# Shaping a nanobody against bacterial cytidine deaminase

Target, a bacterial cytidine deaminase: MDDTELIQAAITEARQNAYAPYSGFRVGAALLCEDGRVFLGANVENAVYGLTMCAERVAVANAVTAGCRSFEALAVVADGPTPCPVCGACRQVLAEFGPETRIIMANIAGEVKKAKLKDLLPTAFTNEQLFNEKR

Starting binder, a nanobody: QVQLQESGGGLVQAGGSLRLSCAASGSDVSTSLMTWYRQAPGKQREWVATMFLNGNALYASSVEGRFTLSRDNAKNTVYLQMNSLKPEDTAVYYCNLDDERGAYWGQGTQVTVSS

Predicted structure:
Amino acid sequence: MDDTELIQAAITEARQNAYAPYSGFRVGAALLCEDGRVFLGANVENAVYGLTMCAERVAVANAVTAGCRSFEALAVVADGPTPCPVCGACRQVLAEFGPETRIIMANIAGEVKKAKLKDLLPTAFTNEQLFNEKR
Amino acid sequence: QVQLQESGGGLVQAGGSLRLSCAASGSDVSTSLMTWYRQAPGKQREWVATMFLNGNALYASSVEGRFTLSRDNAKNTVYLQMNSLKPEDTAVYYCNLDDERGAYWGQGTQVTVSS
Repeated sequence: MDDTELIQAAITEARQNAYAPYSGFRVGAALLCEDGRVFLGANVENAVYGLTMCAERVAVANAVTAGCRSFEALAVVADGPTPCPVCGACRQVLAEFGPETRIIMANIAGEVKKAKLKDLLPTAFTNEQLFNEKR
Repeated sequence: QVQLQESGGGLVQAGGSLRLSCAASGSDVSTSLMTWYRQAPGKQREWVATMFLNGNALYASSVEGRFTLSRDNAKNTVYLQMNSLKPEDTAVYYCNLDDERGAYWGQGTQVTVSS
């Protein structure tokens, strides 16, 4: 699956199902596993904004539940030109599974930006830091 | 209520051209994501092309270079220009409009490409 098809899945298969009654700002995510499977996520807002689930985290949870823990790429598509890309918390969630994941950030206006996760969060907190400190 | 009416399908020989139209009412095509899908008998529905709000488009690899999306905001209509048609392009073509209320589908228009 190429980047174009992953973006399309994030737009039309995930983002359409977002629950965003408070902001009106829908986000869709499509996560490509290294085995070729694709897992979708859309944001799920809550009246308590701290309980809101981002699209990327939903996609990761779906992938892990299906037994996928090795990620090749993630496409994230948001409404309008307002940047609501992969936030710092979601970058940290993705970093748990490796720094080389390709991140494709797009909006419904048609702008596309690509990066590797390691370039977005180069000094992520990792399980190496936990396991190396207390042996 | 959002309604979509596809038209412009038909029978054409391989190598020929058709232009599909998707006329919308109840929502503006200029502020909606507009997508074409197709479905051949016995196959899963296949993504063809999507137009972003800025008018730029993405195309499936199977149609890139042959199909072109365009939009006429005054007529509230999206067009799919299909050139160099092949027998494998034979399908029912569906228009999809996605605005802040959700996604809406047309009834489809048949395209048949004979060899």

The site on the target has two parts. A helix presents Thr4, Glu5, Ile7, Gln8, Ile11, Thr12, Arg15 and Gln16, with Arg26 nearby, and a turn presents Ile108, Ala109 and Gly110. The nanobody meets them with framework residues and its three binding loops, CDR1, CDR2 and CDR3. Numbering runs sequentially along each chain, without an antibody scheme.

All structures and binding outcomes here come from computation rather than experiment. Every mutation is made in the binder, and each mutant is built from and compared with the best design so far.

## The binding loops at the turn and helix

Mutating leucine 53 to phenylalanine and aspartate 99 to phenylalanine probably impairs binding. The binder's Leu53 packs against target Ile108 and shares a backbone hydrogen bond with it, while its Asp99 backbone bonds to target Arg26. The mutant cannot be placed reliably, so neither ring can be singled out.

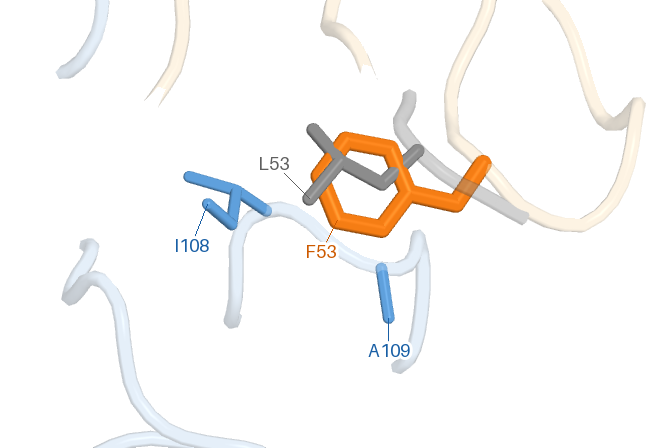
Leucine 53 to phenylalanine beside target Ile108 and Ala109, with the old side chain gray, the new one orange and target residues blue. Throughout, dashed lines are the polar contacts of just the one model drawn; the text follows the consensus of the predictions, so the two can differ.

Put simply, leucine 33 to tyrosine, aspartate 98 to arginine and glutamate 100 to methionine are predicted to make this binder stick far less tightly. Its Asp98 forms salt bridges with target Arg15 and Arg26. No dependable complex emerges, but placing another positive charge between those arginines plausibly causes repulsion.

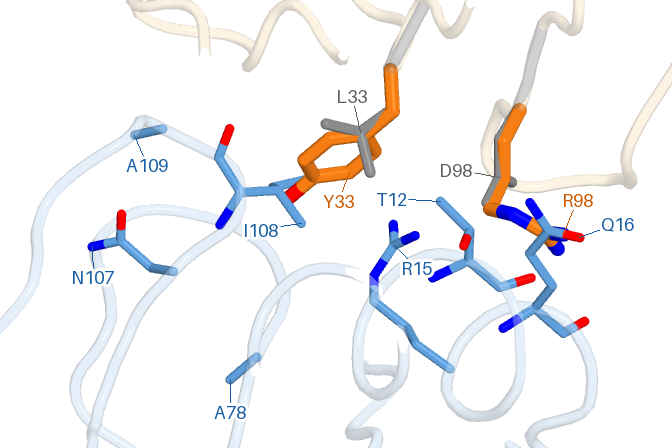
Aspartate 98 to arginine and leucine 33 to tyrosine, laid onto the earlier pose near target Arg15, Gln16 and Ile108.

Due to leucine 33 to tyrosine, aspartate 98 to glutamate and glutamate 100 to threonine, the modelled interaction is severely undermined. The binding pose is again uncertain, although position 98 stays acidic. Tyrosine may be too bulky where Leu33 meets target Ile11 and Ile108, but both mutants carrying it also lose the acid at 100.

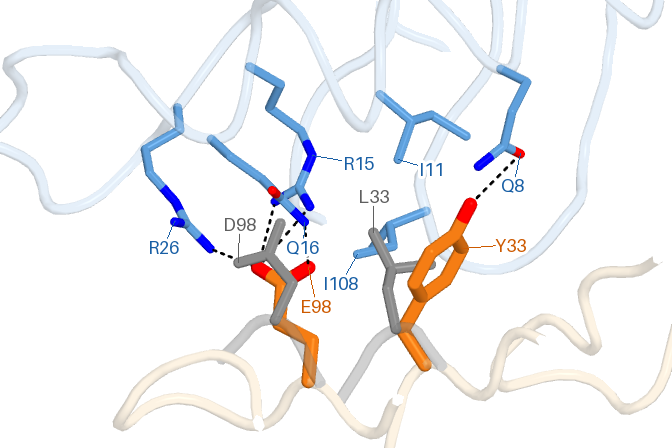
Aspartate 98 to glutamate and leucine 33 to tyrosine near target Ile11, Arg15, Arg26 and Ile108.

## The helix face and the CDR2 tip

Swap in leucine 58 to isoleucine, tyrosine 59 to leucine and alanine 103 to asparagine, and the nanobody ends up a stronger predicted binder. Its Ile58 keeps target Thr4 but loses Ile7 in this model, and position 59 only grazes Thr4 before and after. Positions 98 and 103 both lose packing against target Gln16. These contacts do not explain the gain. All three mutations carry forward.

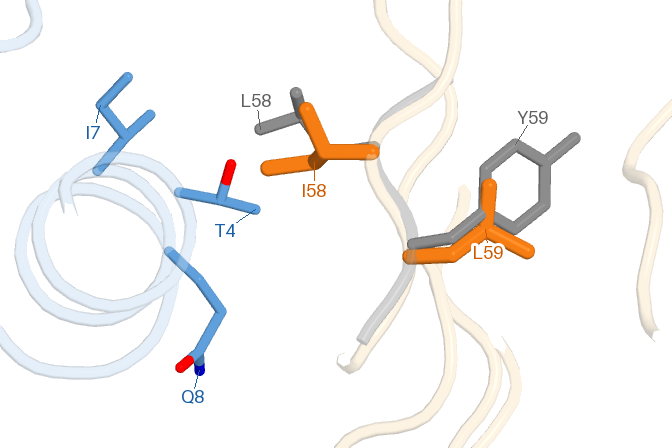
Leucine 58 to isoleucine and tyrosine 59 to leucine beside target Thr4, Ile7 and Gln8.

Leucine 53 to arginine and asparagine 54 to valine, applied to this binder, yield a much looser predicted binder. The original pair makes backbone hydrogen bonds with target Ile108 and Ala109. The mutant's position is unresolved, but a charge on this nonpolar turn, or a branched residue next door, could disturb that pairing.

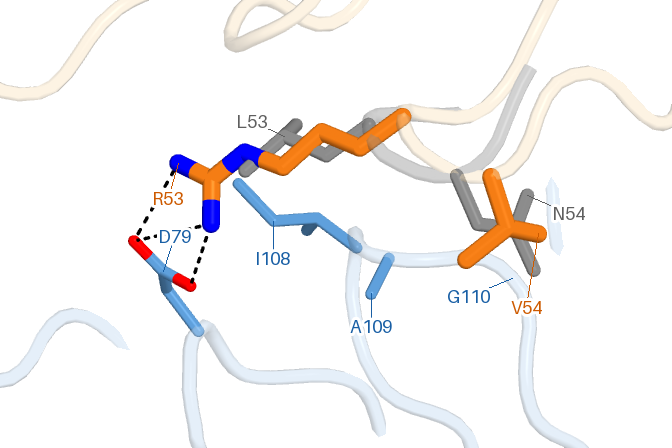
Leucine 53 to arginine and asparagine 54 to valine at target Ile108, Ala109 and Gly110.

With aspartate 98 to glutamate and asparagine 103 back to alanine, predicted binding improves. The binder's Glu98 keeps the salt bridges to target Arg15 and Arg26 and restores hydrogen bonding and packing with Gln16, perhaps helped by its longer reach. Ala103 makes no lasting contact. The binder's Trp47 and Thr50 gain hydrogen bonds to target Gln8, while its Asp99 loses the bond to Arg26. This mutant becomes the best design so far.

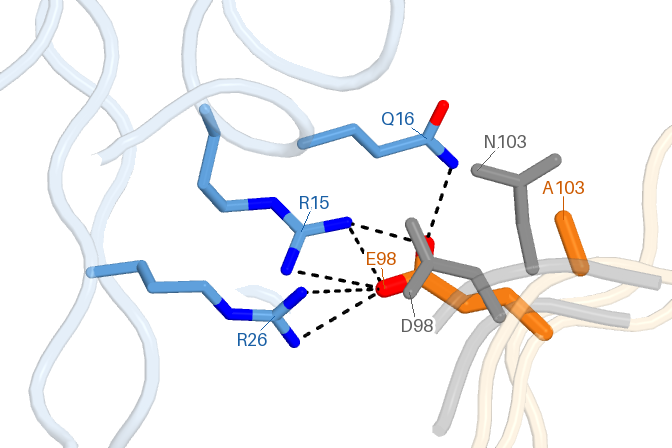
Aspartate 98 to glutamate and asparagine 103 to alanine near target Arg15, Gln16 and Arg26.

Mutating phenylalanine 52 to asparagine and glutamate 98 to tryptophan probably impairs binding severely. The binder gives up both the ring covering target Ile11, Ile108 and Gly110 and the charge facing the arginines. Either loss could explain why no credible complex is found.

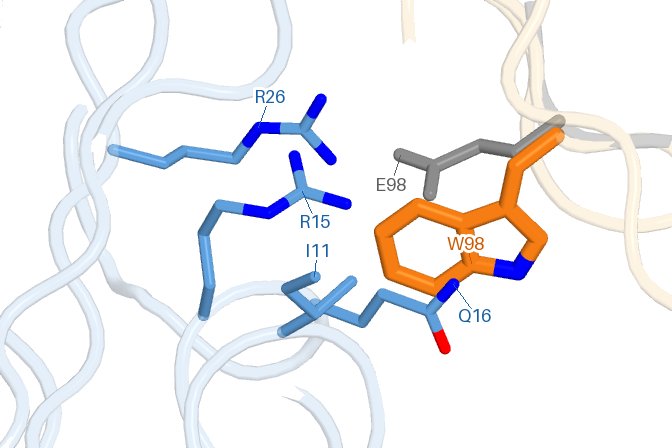
Glutamate 98 to tryptophan, laid onto the earlier pose near target Arg15, Gln16 and Arg26.

Put simply, leucine 53 to phenylalanine and isoleucine 58 to leucine are expected to make this binder stick less tightly. Its Phe53 keeps the backbone bond and adds packing on target Ile108, while Leu58 meets target Thr4 and Ile7 as isoleucine does here. The contacts leave the decline unexplained, and show that more contact need not mean a better design.

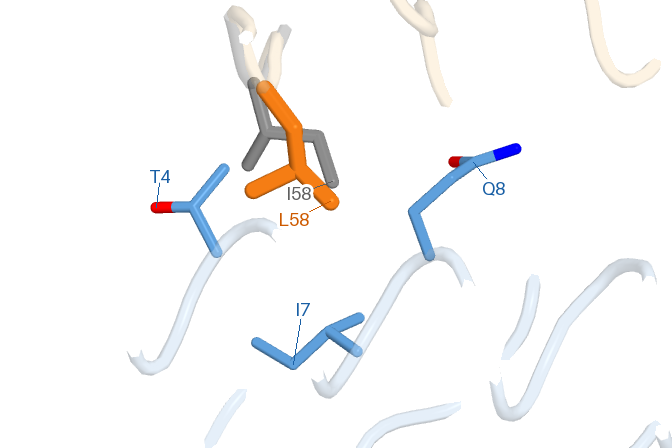
Isoleucine 58 to leucine beside target Thr4, Ile7 and Gln8.

Due to leucine 53 to valine, asparagine 54 to tryptophan and glutamate 98 to glutamine, the predicted interaction is badly undermined. Glutamine resembles glutamate in shape but cannot form salt bridges with the target's arginines. The CDR2 tip also changes, and with no trustworthy structure the effects cannot be separated.

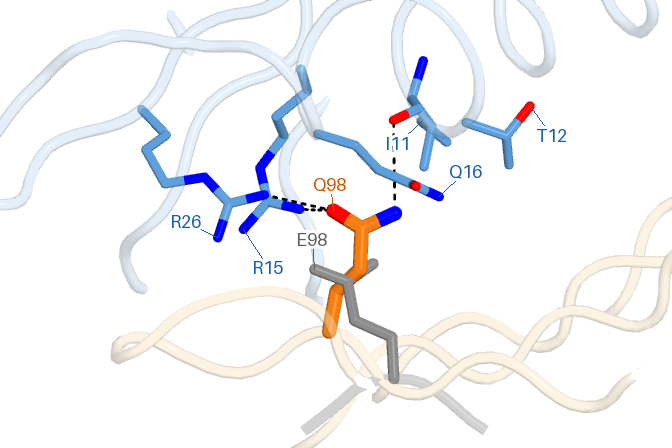
Glutamate 98 to glutamine near target Arg15, Gln16 and Arg26.

Swap in isoleucine 58 to leucine and glutamate 98 to aspartate, and the nanobody ends up a far weaker predicted binder. Both positions keep their target partners. However, the binder's Trp47 and Thr50 lose their hydrogen bonds to target Gln8, and its Ser61 loses its bond to target Glu5. Small changes in side-chain shape may therefore alter how the whole nanobody sits on the helix.

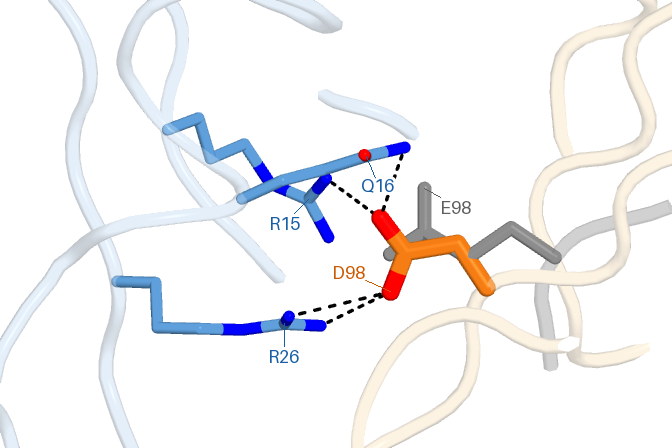
Glutamate 98 to aspartate near target Arg15, Gln16 and Arg26.

## The nonpolar patch and its rim

Leucine 33 to isoleucine and leucine 53 to glycine, applied to this binder, yield a far looser binder in the prediction. Its Leu33 now only brushes target Ile11, Arg15 and Ile108, while Leu53 rests on target Ala109. Glycine removes that side chain and may make the loop too flexible, though the mutant's placement is too doubtful to tell.

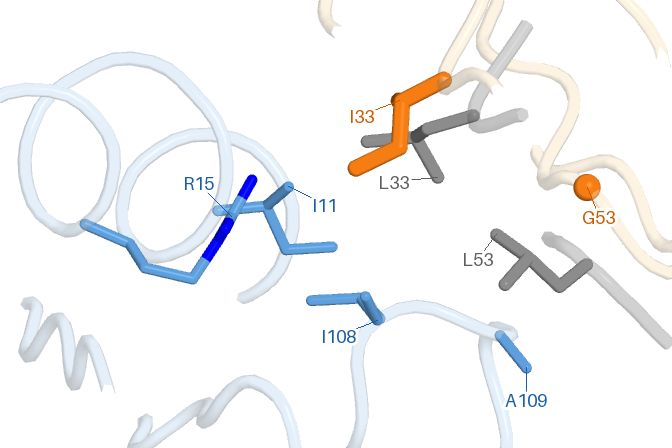
Leucine 33 to isoleucine and leucine 53 to glycine near target Ile11, Arg15, Ile108 and Ala109.

With leucine 33 to histidine, threonine 35 to glutamine and asparagine 54 to glutamine, predicted binding weakens sharply. The binder's Thr35 lies at the fringe of target Gln8, and its Asn54 bonds to target Ala109. No convincing pose results. One possibility is that the more polar histidine fits poorly beside the target's isoleucines.

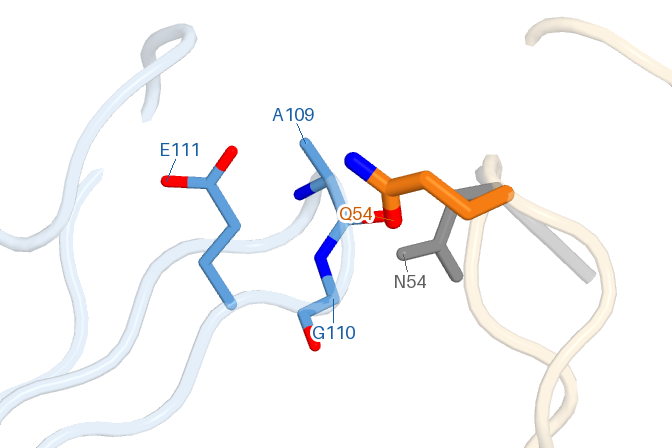
Asparagine 54 to glutamine, laid onto the earlier pose at target Ala109, Gly110 and Glu111.

Mutating phenylalanine 52 to isoleucine, leucine 53 to tyrosine and isoleucine 58 to asparagine probably impairs binding greatly. These CDR2 residues cover the target from Thr4 and Ile7 across to the turn. The new arrangement cannot be settled, but shrinking position 52 and making 58 polar could both reduce nonpolar packing.

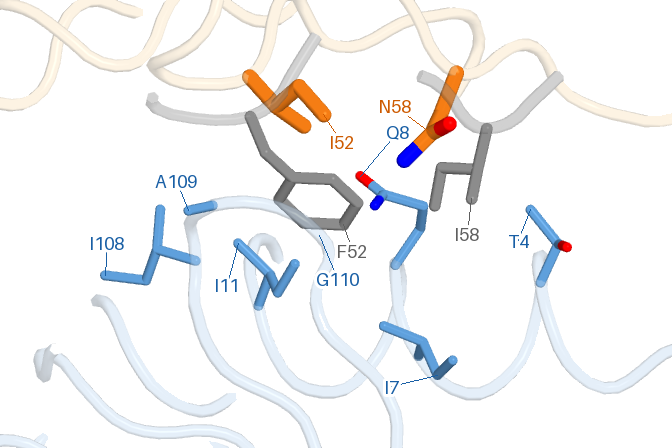
Phenylalanine 52 to isoleucine and isoleucine 58 to asparagine near target Thr4, Ile7, Ile11 and Ile108.

Put simply, phenylalanine 52 to serine and asparagine 56 to aspartate make this binder stick much less tightly in the model. Its Ser52 only skims target Ala109, and Asp56 loses a faint contact with target Gly110. The backbone bonds from binder positions 53 and 54 disappear, and new packing by its Tyr37 and Thr50 on the helix does not compensate. This suggests that the ring helps hold CDR2 against the turn.

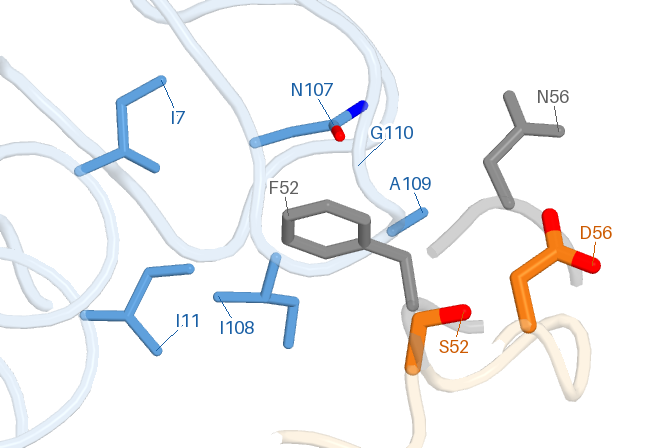
Phenylalanine 52 to serine and asparagine 56 to aspartate near target Ile11, Ile108, Ala109 and Gly110.

Due to phenylalanine 52 to leucine, leucine 53 to phenylalanine and glutamate 98 to isoleucine, the computed interaction is deeply undermined. The ring moves one position along CDR2, and a nonpolar residue replaces the partner of target Arg15 and Arg26. The lost salt bridges are a likely contributor, though no firm structure is available to show it.

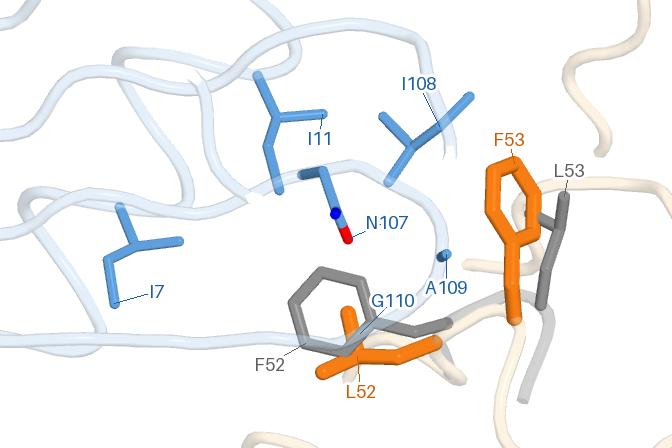
Phenylalanine 52 to leucine and leucine 53 to phenylalanine, laid onto the earlier pose near target Ile11, Ile108 and Ala109.

Swap in threonine 50 to leucine and asparagine 54 to glutamine, and the nanobody ends up a stronger predicted binder. Its Leu50 trades a hydrogen bond with target Gln8 for packing on Ile11, and its Trp47 also stops bonding to Gln8. The binder's Gln54 loses asparagine's side-chain bond to target Ala109 but keeps the backbone bond and packing, while Phe52 gains contact with Ala109. Fuller nonpolar coverage may outweigh the lost bonds. Both mutations are kept, and the earlier mutant containing Gln54 may have suffered from its CDR1 changes instead.

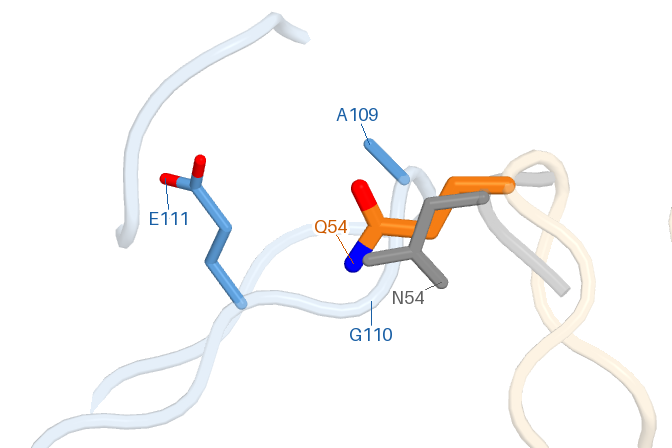
Asparagine 54 to glutamine at target Ala109, Gly110 and Glu111.

Phenylalanine 52 to valine and isoleucine 58 to leucine, applied to this binder, yield a looser predicted binder. Its Val52 still touches target Ala109 and Gly110 but no longer reaches Ile11 or Ile108, and Leu58 loses target Ile7. The binder's Asn56 also loses a bond to the Gly110 backbone. New helix contacts from Tyr37 and Leu50 apparently cannot make up for the uncovered isoleucines.

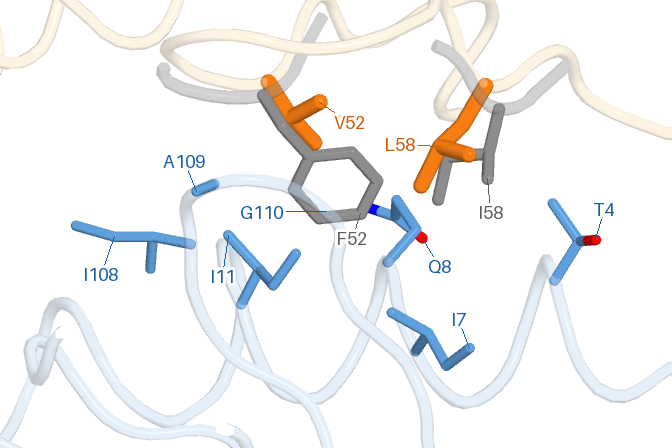
Phenylalanine 52 to valine and isoleucine 58 to leucine near target Ile7, Ile11, Ile108 and Gly110.

With phenylalanine 52 to tyrosine and isoleucine 58 to histidine, predicted binding weakens greatly. The binder's Tyr52 keeps phenylalanine's partners, but His58 loses target Ile7 and Leu50 loses target Ile11. Either the added hydroxyl or the polar histidine may be unwelcome on this nonpolar surface.

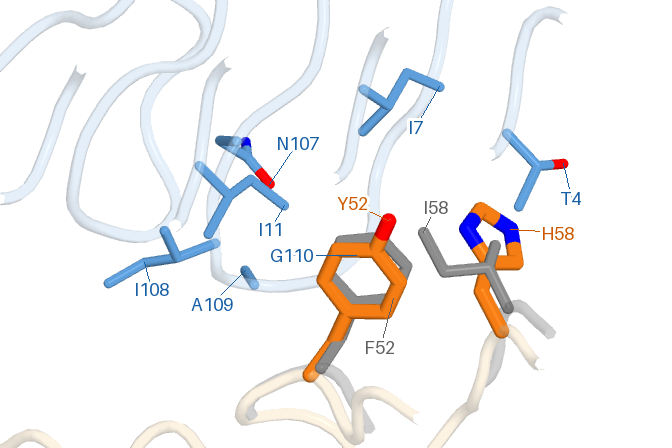
Phenylalanine 52 to tyrosine and isoleucine 58 to histidine near target Thr4, Ile7, Ile11 and Ile108.

## The whole interface

The best design overall carries threonine 50 to leucine, asparagine 54 to glutamine, leucine 58 to isoleucine, tyrosine 59 to leucine and aspartate 98 to glutamate. It is predicted to bind far better than the starting nanobody, and its modelled interface is moderately confident.

Final binder: QVQLQESGGGLVQAGGSLRLSCAASGSDVSTSLMTWYRQAPGKQREWVALMFLQGNAILASSVEGRFTLSRDNAKNTVYLQMNSLKPEDTAVYYCNLEDERGAYWGQGTQVTVSS

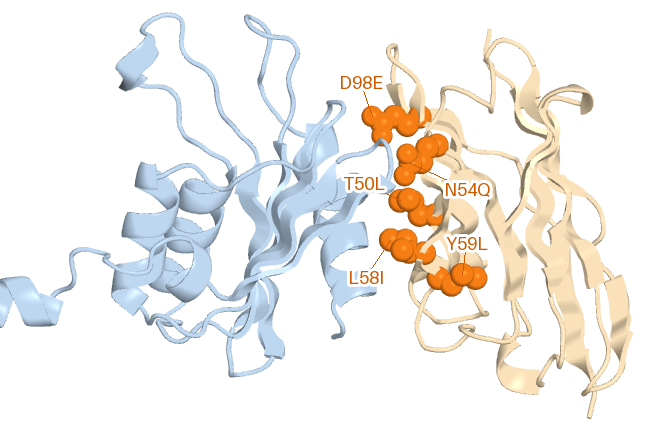
The final complex, with the target pale blue, the binder pale orange and side chains that differ from the start as orange spheres.

The predictions favor nonpolar coverage of the target's isoleucines: binder Phe52 spanning Ile11 and the turn, Leu50 on Ile11, and Ile58 on Thr4 and Ile7. They favor leucine at 53 and an amide at 54, with backbones paired to target Ile108 and Ala109, and Asn56 bonding to Gly110. The framework's Trp47 and Ser61 hold the start of the target helix. Facing target Arg15, Arg26 and Gln16, binder position 98 does best with an acid, glutamate in the best design.

The predictions disfavor mutants that remove that charge, replace Phe52, Leu53 or Leu33, or put a polar residue at 58. Because no mutation was tested alone, these preferences are inferences from combinations.